User: The target is a dynactin domain-containing protein from Gongylonema pulchrum, possibly just one domain: MTTAPTSAGEEGHDAVKAACDARDAIAAERDTLRQQVTDLEQRIKALSTGETSAPHTDNSLREVEDKLREKEGLLQQLSSELNEKEEEIT

The starting design is a 66-residue minibinder: SPKIRRARALAAELKRTIRRMDQLLDEAEAAQAAGDYAENDRLMRKVYRLLRRIHRLIRELQDTLN

Predicted structure:
């Protein structure tokens, strides 16, 4: 006897099964996407390592150090401002 | 490095968006179990919107790293 899927019962049960199948398919895609993000984060770390080659010239080194200190101060100030705004919103 | 900073920001947004999609999937499952099919439908529409956003963010991250 051929076993066609019973659709009676019917349309409510078929809709529930379809919703469960859709949710399962999305969960599987989510797991794939998580792996993709992990792989991309590894690429970011690899590029960060390759981009850390510093200039070797004397004067360039001093200019880089001065710019880094300036940026650190700006980042610290921005962090303080963001913390103040975060408290205001939440 | 602006390229790396942007890539890290995109990765962080991706992780946040995936976590939000997880929460919506759990809520959709609960609505379905309660027989609230209208709420399940509403939540699943949000899930599909986030899925499209995740795909866009992945493409942007890949473009940034290339």
């Amino acid at each position: 006897m051929t076993t066609a899927p019973t659709s009676a019962g019917e349309e409510g049960h078929d809709a529930v099964k379809a919703a469960c199948d859709a949710r399962d398919a999305i969960a599987a895609e989510r797991d794939t996407l998580r792996q993709q993000v992990t792989d991309l984060e590894q690429r970011i770390k690899a590029l960060s390592t390759g981009e850390t080659s510093a200039p070797h010239t004397d004067n360039s080194l001093r200019e880089v150090e001065d710019k880094l200190r300036e940026k650190e101060g700006l980042l610290q100030q921005l962090s303080s401002e963001l913390n103040e705004k975060e408290e205001e919103i939440t | 490095s602006p390229k790396i900073r942007r890539a890290r920001a995109l990765a962080a947004e991706l992780k946040r968006t995936i976590r939000r999609m997880d929460q919506l999937l759990d809520e959709a499952e609960a609505a379905q179990a309660a027989g609230d099919y209208a709420e399940n439908d509403r939540l699943m529409r949000k899930v599909y919107r986030l899925l499209r956003r995740i795909h866009r963010l992945i493409r942007e991250l890949q473009d940034t790293l290339n």

Where do they meet?

Model: The binder's two helices lie along a helical stretch of the target, from about A15 to E51. There, hydrophobic I26, L33, V37, L40 and I44 run beside charged R23, E29, R30, R34 and E41. Every structure and binding outcome here is a computed prediction, not a measurement.

User: What does I4T/L25I/Q32V do?

Model: In binder helix 1, I4 rests against target L47 and E51, L25 meets target I26, and Q32 hydrogen-bonds to target R23 and the V16 backbone. The candidate ranks far worse. No reliable pose emerges, and no single substitution can be blamed.

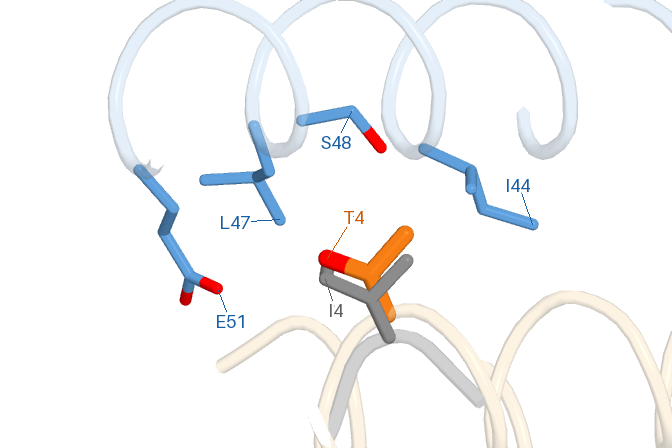
I4T near target L47 and E51, with the old side chain gray, the new one orange and target residues blue. Throughout, dashed lines are the polar contacts of just the one model drawn; the discussion ignores those that don't recur across predictions.

User: And M21D?

Model: M21, in helix 1, lies against target R30. The ranking falls steeply, and the binder cannot be placed with confidence. Although aspartate can pair with arginine, this spot probably needs a nonpolar group against R30's hydrocarbon stem.

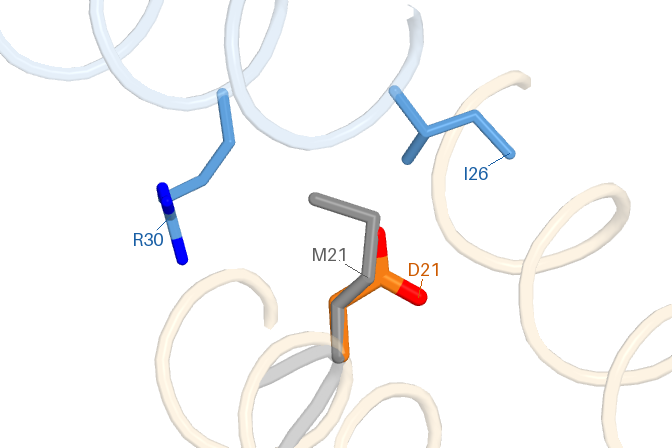
M21D beside target I26 and R30.

User: What about I58L?

Model: I58, in helix 2, contacts target L33 and Q36. This ranks about the same, so the start remains the working design. Leucine only grazes those residues and L40, while binder I18 gains target L33 and two hydrogen bonds disappear elsewhere. The changes may roughly cancel.

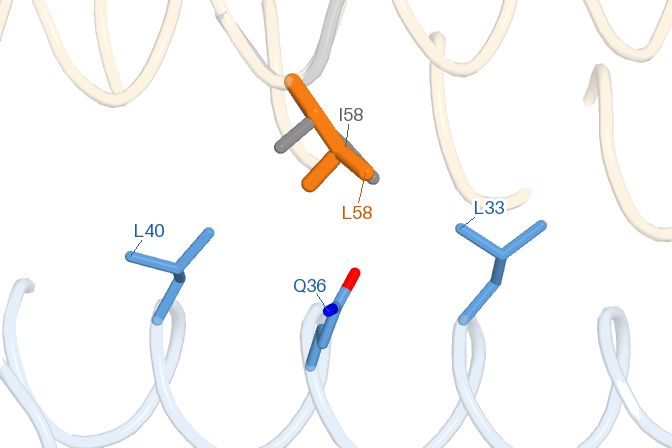
I58L among target L33, Q36 and L40.

User: How does H55K fare?

Model: H55, in helix 2, hydrogen-bonds to target E29 and touches L33. Lysine ranks better and enters the working design. It forms a salt bridge with that glutamate, which probably suits its dependable positive charge better than mostly neutral histidine. Binder S1 loses its hydrogen bond to target E51.

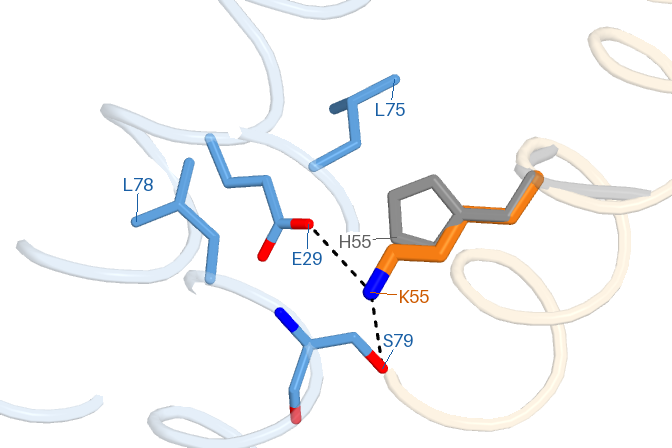
H55K with target E29.

User: What happens with Y48H/K55H/Q62D?

Model: Along helix 2, Y48 meets target I26, K55 pairs with target E29, and Q62 touches target L40. The result ranks much worse. The binder adopts a different pose, with H48 brushing target I44, H55 bonding to E41 and D62 pairing with R30 and R34. The altered charges may favor this other arrangement.

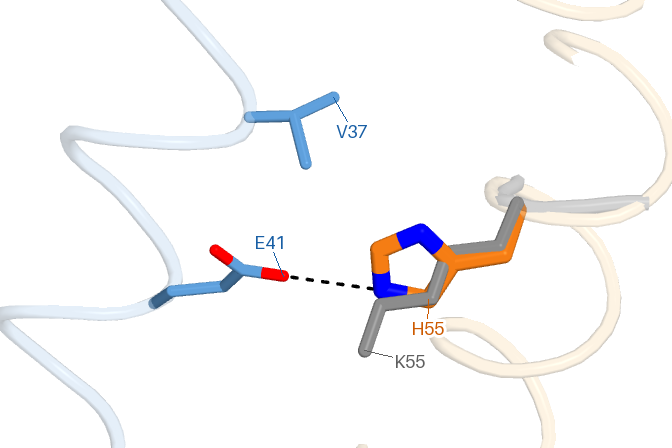
K55H with target V37 and E41.

User: And I4W/D22Q/L51Y?

Model: I4 touches target L47, D22 in helix 1 forms salt bridges with target R30 and R34, and L51 in helix 2 meets target E29. This ranks far worse, without a dependable pose. Lost charge or added bulk could each be responsible.

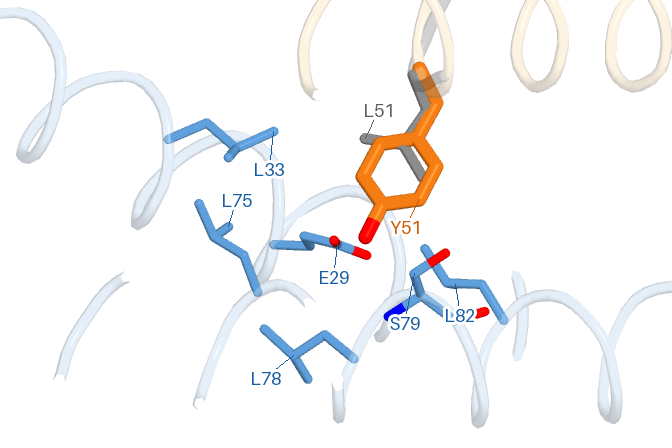
L51Y near target E29 and L33.

User: What does M21V give?

Model: M21 still leans on target R30. With valine the candidate ranks better and becomes the working design. V21 keeps that contact as the pose shifts, bringing binder I18 onto target V37 and L25 onto target A27, while L51 leaves target E29. Unlike aspartate, valine stays nonpolar, and its compact shape may let helix 1 settle closer.

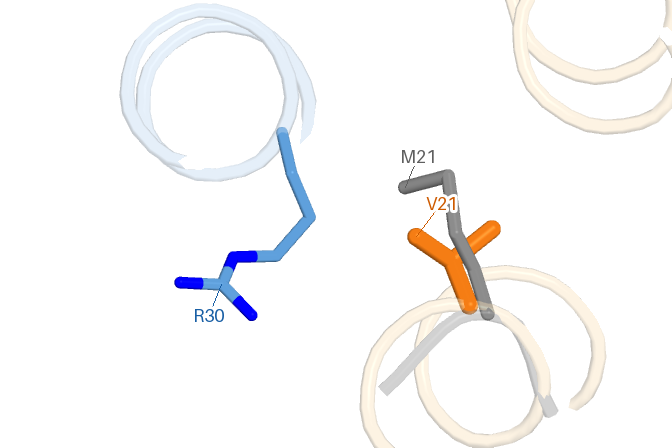
M21V beside target R30.

User: How about D22S?

Model: D22 bridges target R30 and R34. Serine ranks far worse, leaving the pose uncertain. A short, neutral side chain cannot replace those salt bridges, which suggests they anchor the binder.

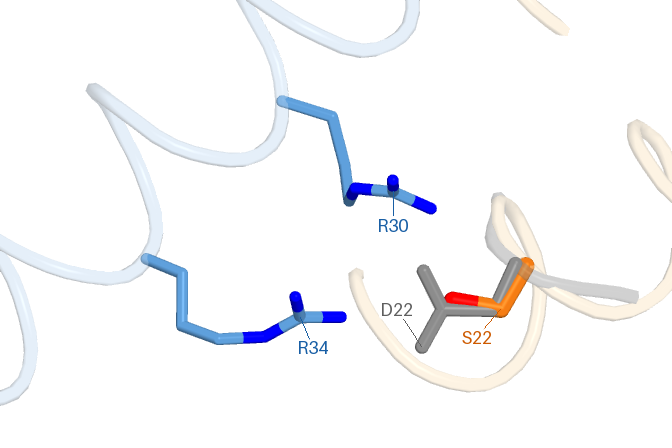
D22S with target R30 and R34.

User: And R8E?

Model: R8, in helix 1, hydrogen-bonds to target S48. The ranking hardly moves, and the substitution is not kept. Glutamate merely brushes target I44, so the bond appears dispensable.

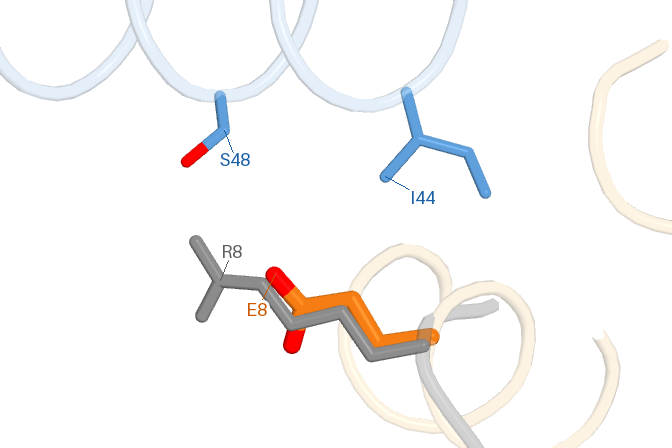
R8E near target I44 and S48.

User: What about K3R?

Model: K3, early in helix 1, has no lasting target contact. The candidate ranks level with the working design, which stays. Arginine keeps the charge and only skims target L47, probably too peripheral a contact to matter.

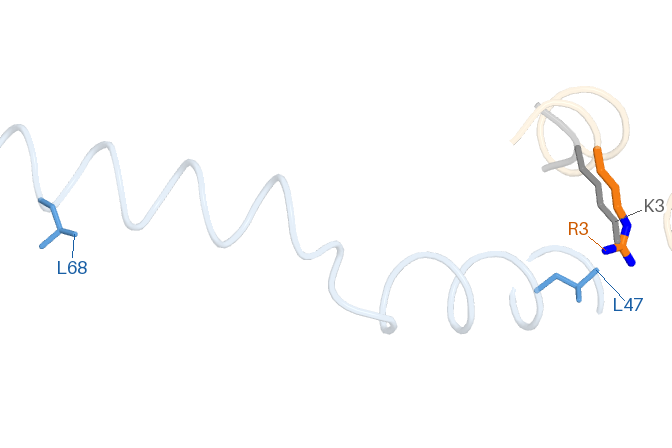
K3R with target L47 and L68.

User: How does Q32R/R45K/I58L do?

Model: Q32 bonds to target R23 and the V16 backbone, R45 has no steady target partner, and I58 contacts target L33 and V37. Together the substitutions rank much worse, with no trustworthy pose. I58L was neutral in an earlier design, so repulsion between R32 and target R23 is a plausible, unproven cause.

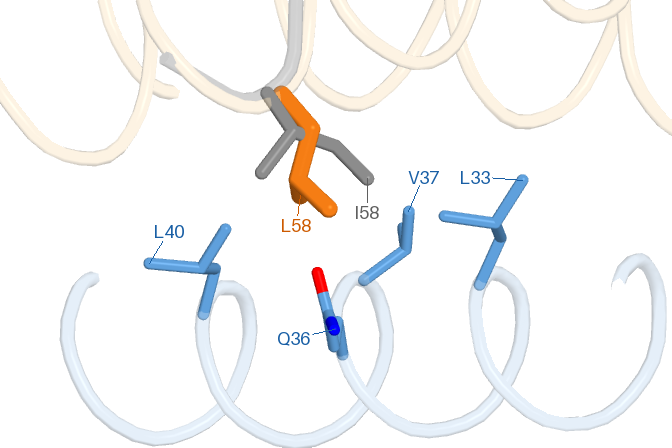
I58L among target L33, Q36, V37 and L40.

User: And L14F/M44P/K46A?

Model: L14 in helix 1 meets target V37. In helix 2, M44 meets target I26, while K46 makes no consistent contact. This ranks far worse and yields no convincing complex. Proline may disrupt helix 2, though its effect is not isolated.

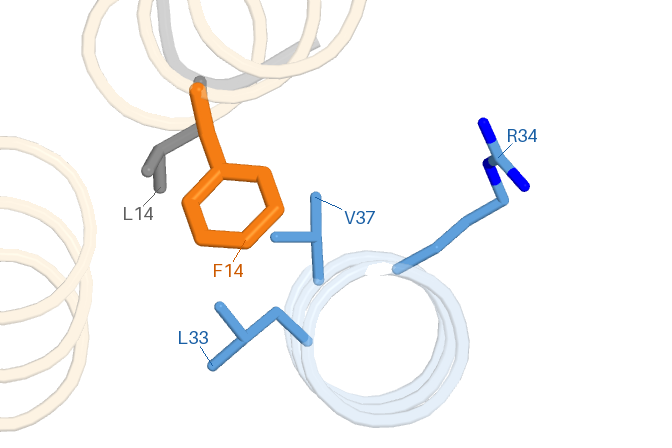
L14F near target L33, R34 and V37.

User: What comes of Q32H/Y48H/I58F?

Model: Q32 holds target R23 and the V16 backbone, Y48 touches target I26, and I58 sits against target L33 and V37. The ranking drops sharply, and the placement is unreliable. Lost hydrogen bonds or crowding by phenylalanine might contribute.

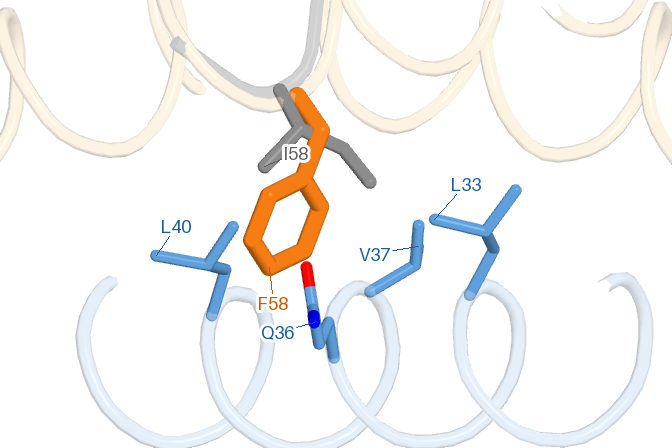
I58F beside target L33, Q36, V37 and L40.

User: And R8E/N40H/Y48R?

Model: R8 bonds to target S48, N40 in helix 2 scarcely reaches target R23, and Y48 rests on target I26. This candidate ranks better, and all three substitutions carry forward. H40 lies against target A19 and hydrogen-bonds to R23, whereas E8 and R48 make only glancing contacts. Binder M44 gains target A22, and L51 regains target E29. Histidine's ring, able both to pack and to bond, may explain the gain. R8E alone was neutral, but N40H and Y48R cannot be separated.

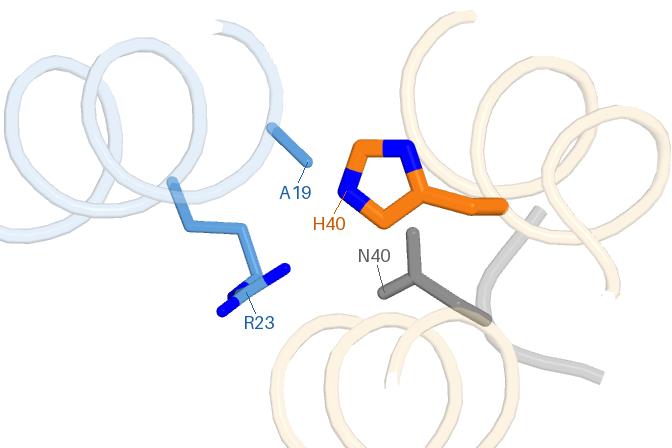
N40H with target A19 and R23.

User: What does L25E do?

Model: L25 covers target I26 and A27. Glutamate ranks far worse, with no credible pose. Burying a charge against this nonpolar patch is probably costly.

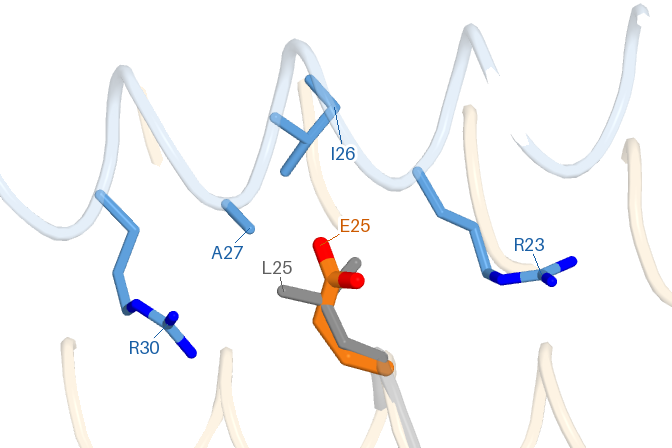
L25E among target R23, I26, A27 and R30.

User: How about L25Y/E29D/L61N?

Model: L25 covers that same patch, the binder's E29 leans on target R23, and L61 in helix 2 contacts target L40 and I44. The combination ranks much worse. In a shifted pose, Y25 touches target R23 and A27 and bonds to the R23 backbone, while D29 forms a salt bridge with R23. However, N61 loses steady contact, and binder H40 lets go of target A19 and R23. These losses apparently outweigh the new polar bonds.

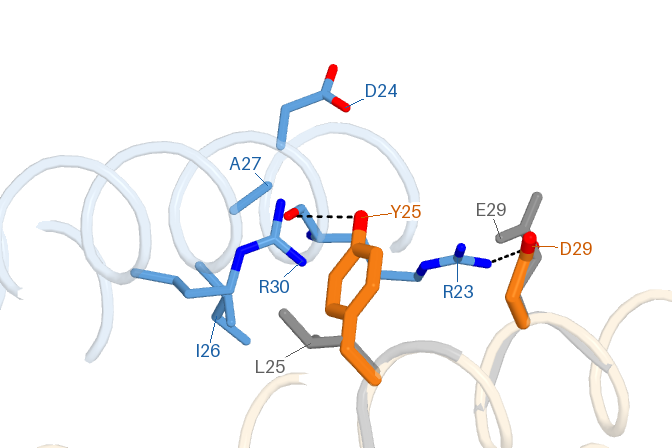
L25Y/E29D near target R23, I26 and A27.

User: And L14W/A28D/L51I?

Model: L14 meets target V37, A28 in helix 1 grazes target R23, and L51 touches target I26 and E29. It ranks far worse. W14 and D28 keep similar contacts, and I51 trades target I26 for L33, which explains little. Binder Q32, H40 and M44 all lose interactions with target R23, a likelier reason, although Q32 gains a bond to the target's A19 backbone.

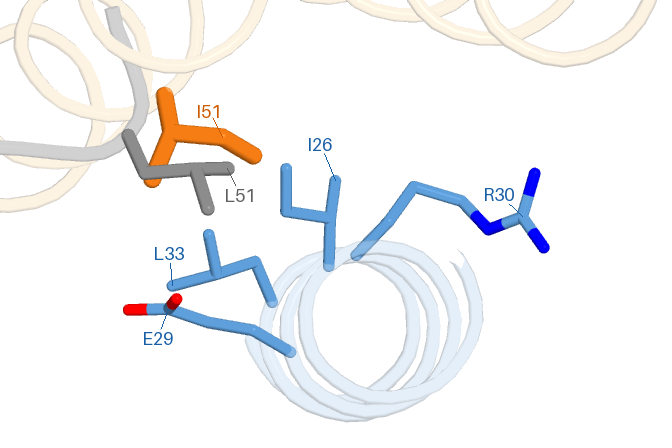
L51I among target I26, E29, R30 and L33.

User: What about Y37F/H40Y/I54W?

Model: In helix 2, Y37 touches target A15, H40 engages target A19 and R23, and I54 meets target L33. The candidate comes out far worse, and no pose is well supported. The larger rings at 40 and 54 may not fit.

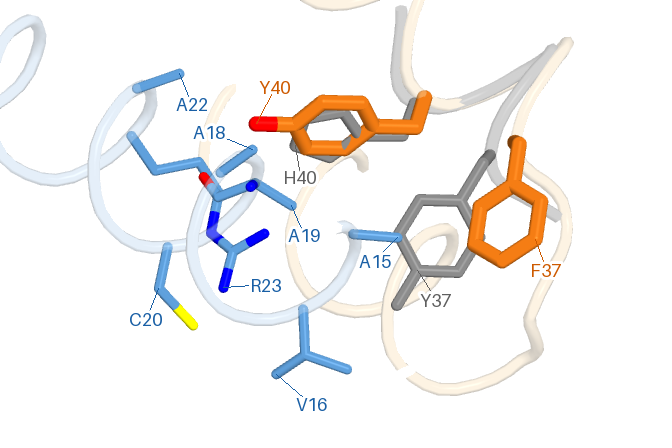
Y37F/H40Y near target A15, A19 and R23.

User: And Q32E?

Model: Q32 now rests on target A19 and hydrogen-bonds to R23. The ranking is essentially unchanged, so the working design stays. E32 touches target V16 and A19 and forms a salt bridge with R23. Similarly shaped amide and acid side chains seem to serve equally here.

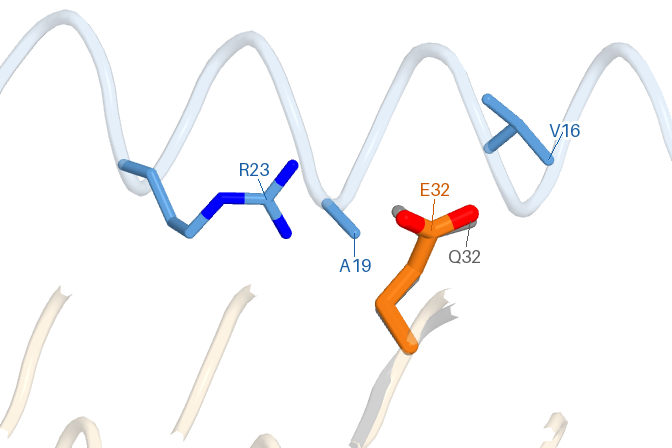
Q32E with target V16, A19 and R23.

User: Which design ranks best overall?

Model: The one carrying R8E/M21V/N40H/Y48R/H55K, which ranks far better than the start and has a confidently predicted interface: SPKIRRAEALAAELKRTIRRVDQLLDEAEAAQAAGDYAEHDRLMRKVRRLLRRIKRLIRELQDTLN

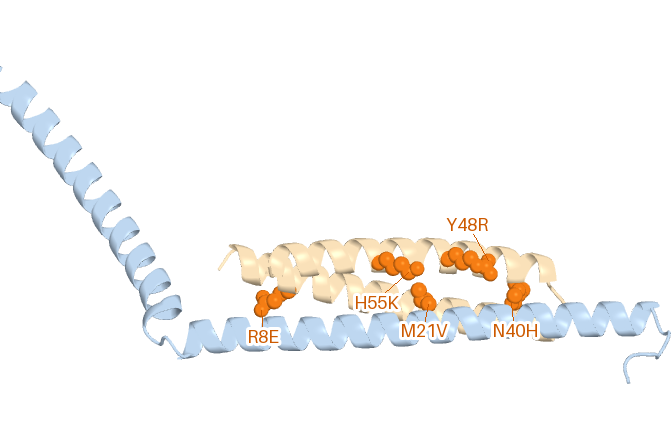
The whole final complex, with the target pale blue, the binder pale orange and side chains that differ from the start as orange spheres.

User: What does this target want from a binder?

Model: The predictions favor a hydrophobic seam flanked by matched charges. Single substitutions give the clearest evidence: an acid at binder position 22 for target R30 and R34, lysine at 55 for target E29, compact nonpolar valine at 21 against target R30, and leucine at 25 over target I26 and A27.

Binder L14, I18, M44, L51, I54, I58, L61 and L65 extend the seam along the target from A22 to I44, though their individual contributions are less certain. Around target R23, the predictions favor polar partners, with glutamine or glutamate at binder 32 and probably histidine at 40. Binder positions 3 and 8 appear tolerant.

They disfavor acids at 21 or 25 and loss of the charge at 22. More tentatively, since these came in combinations, they disfavor proline within helix 2, arginine at 32, a small polar residue at 61 and bulky aromatics along the seam.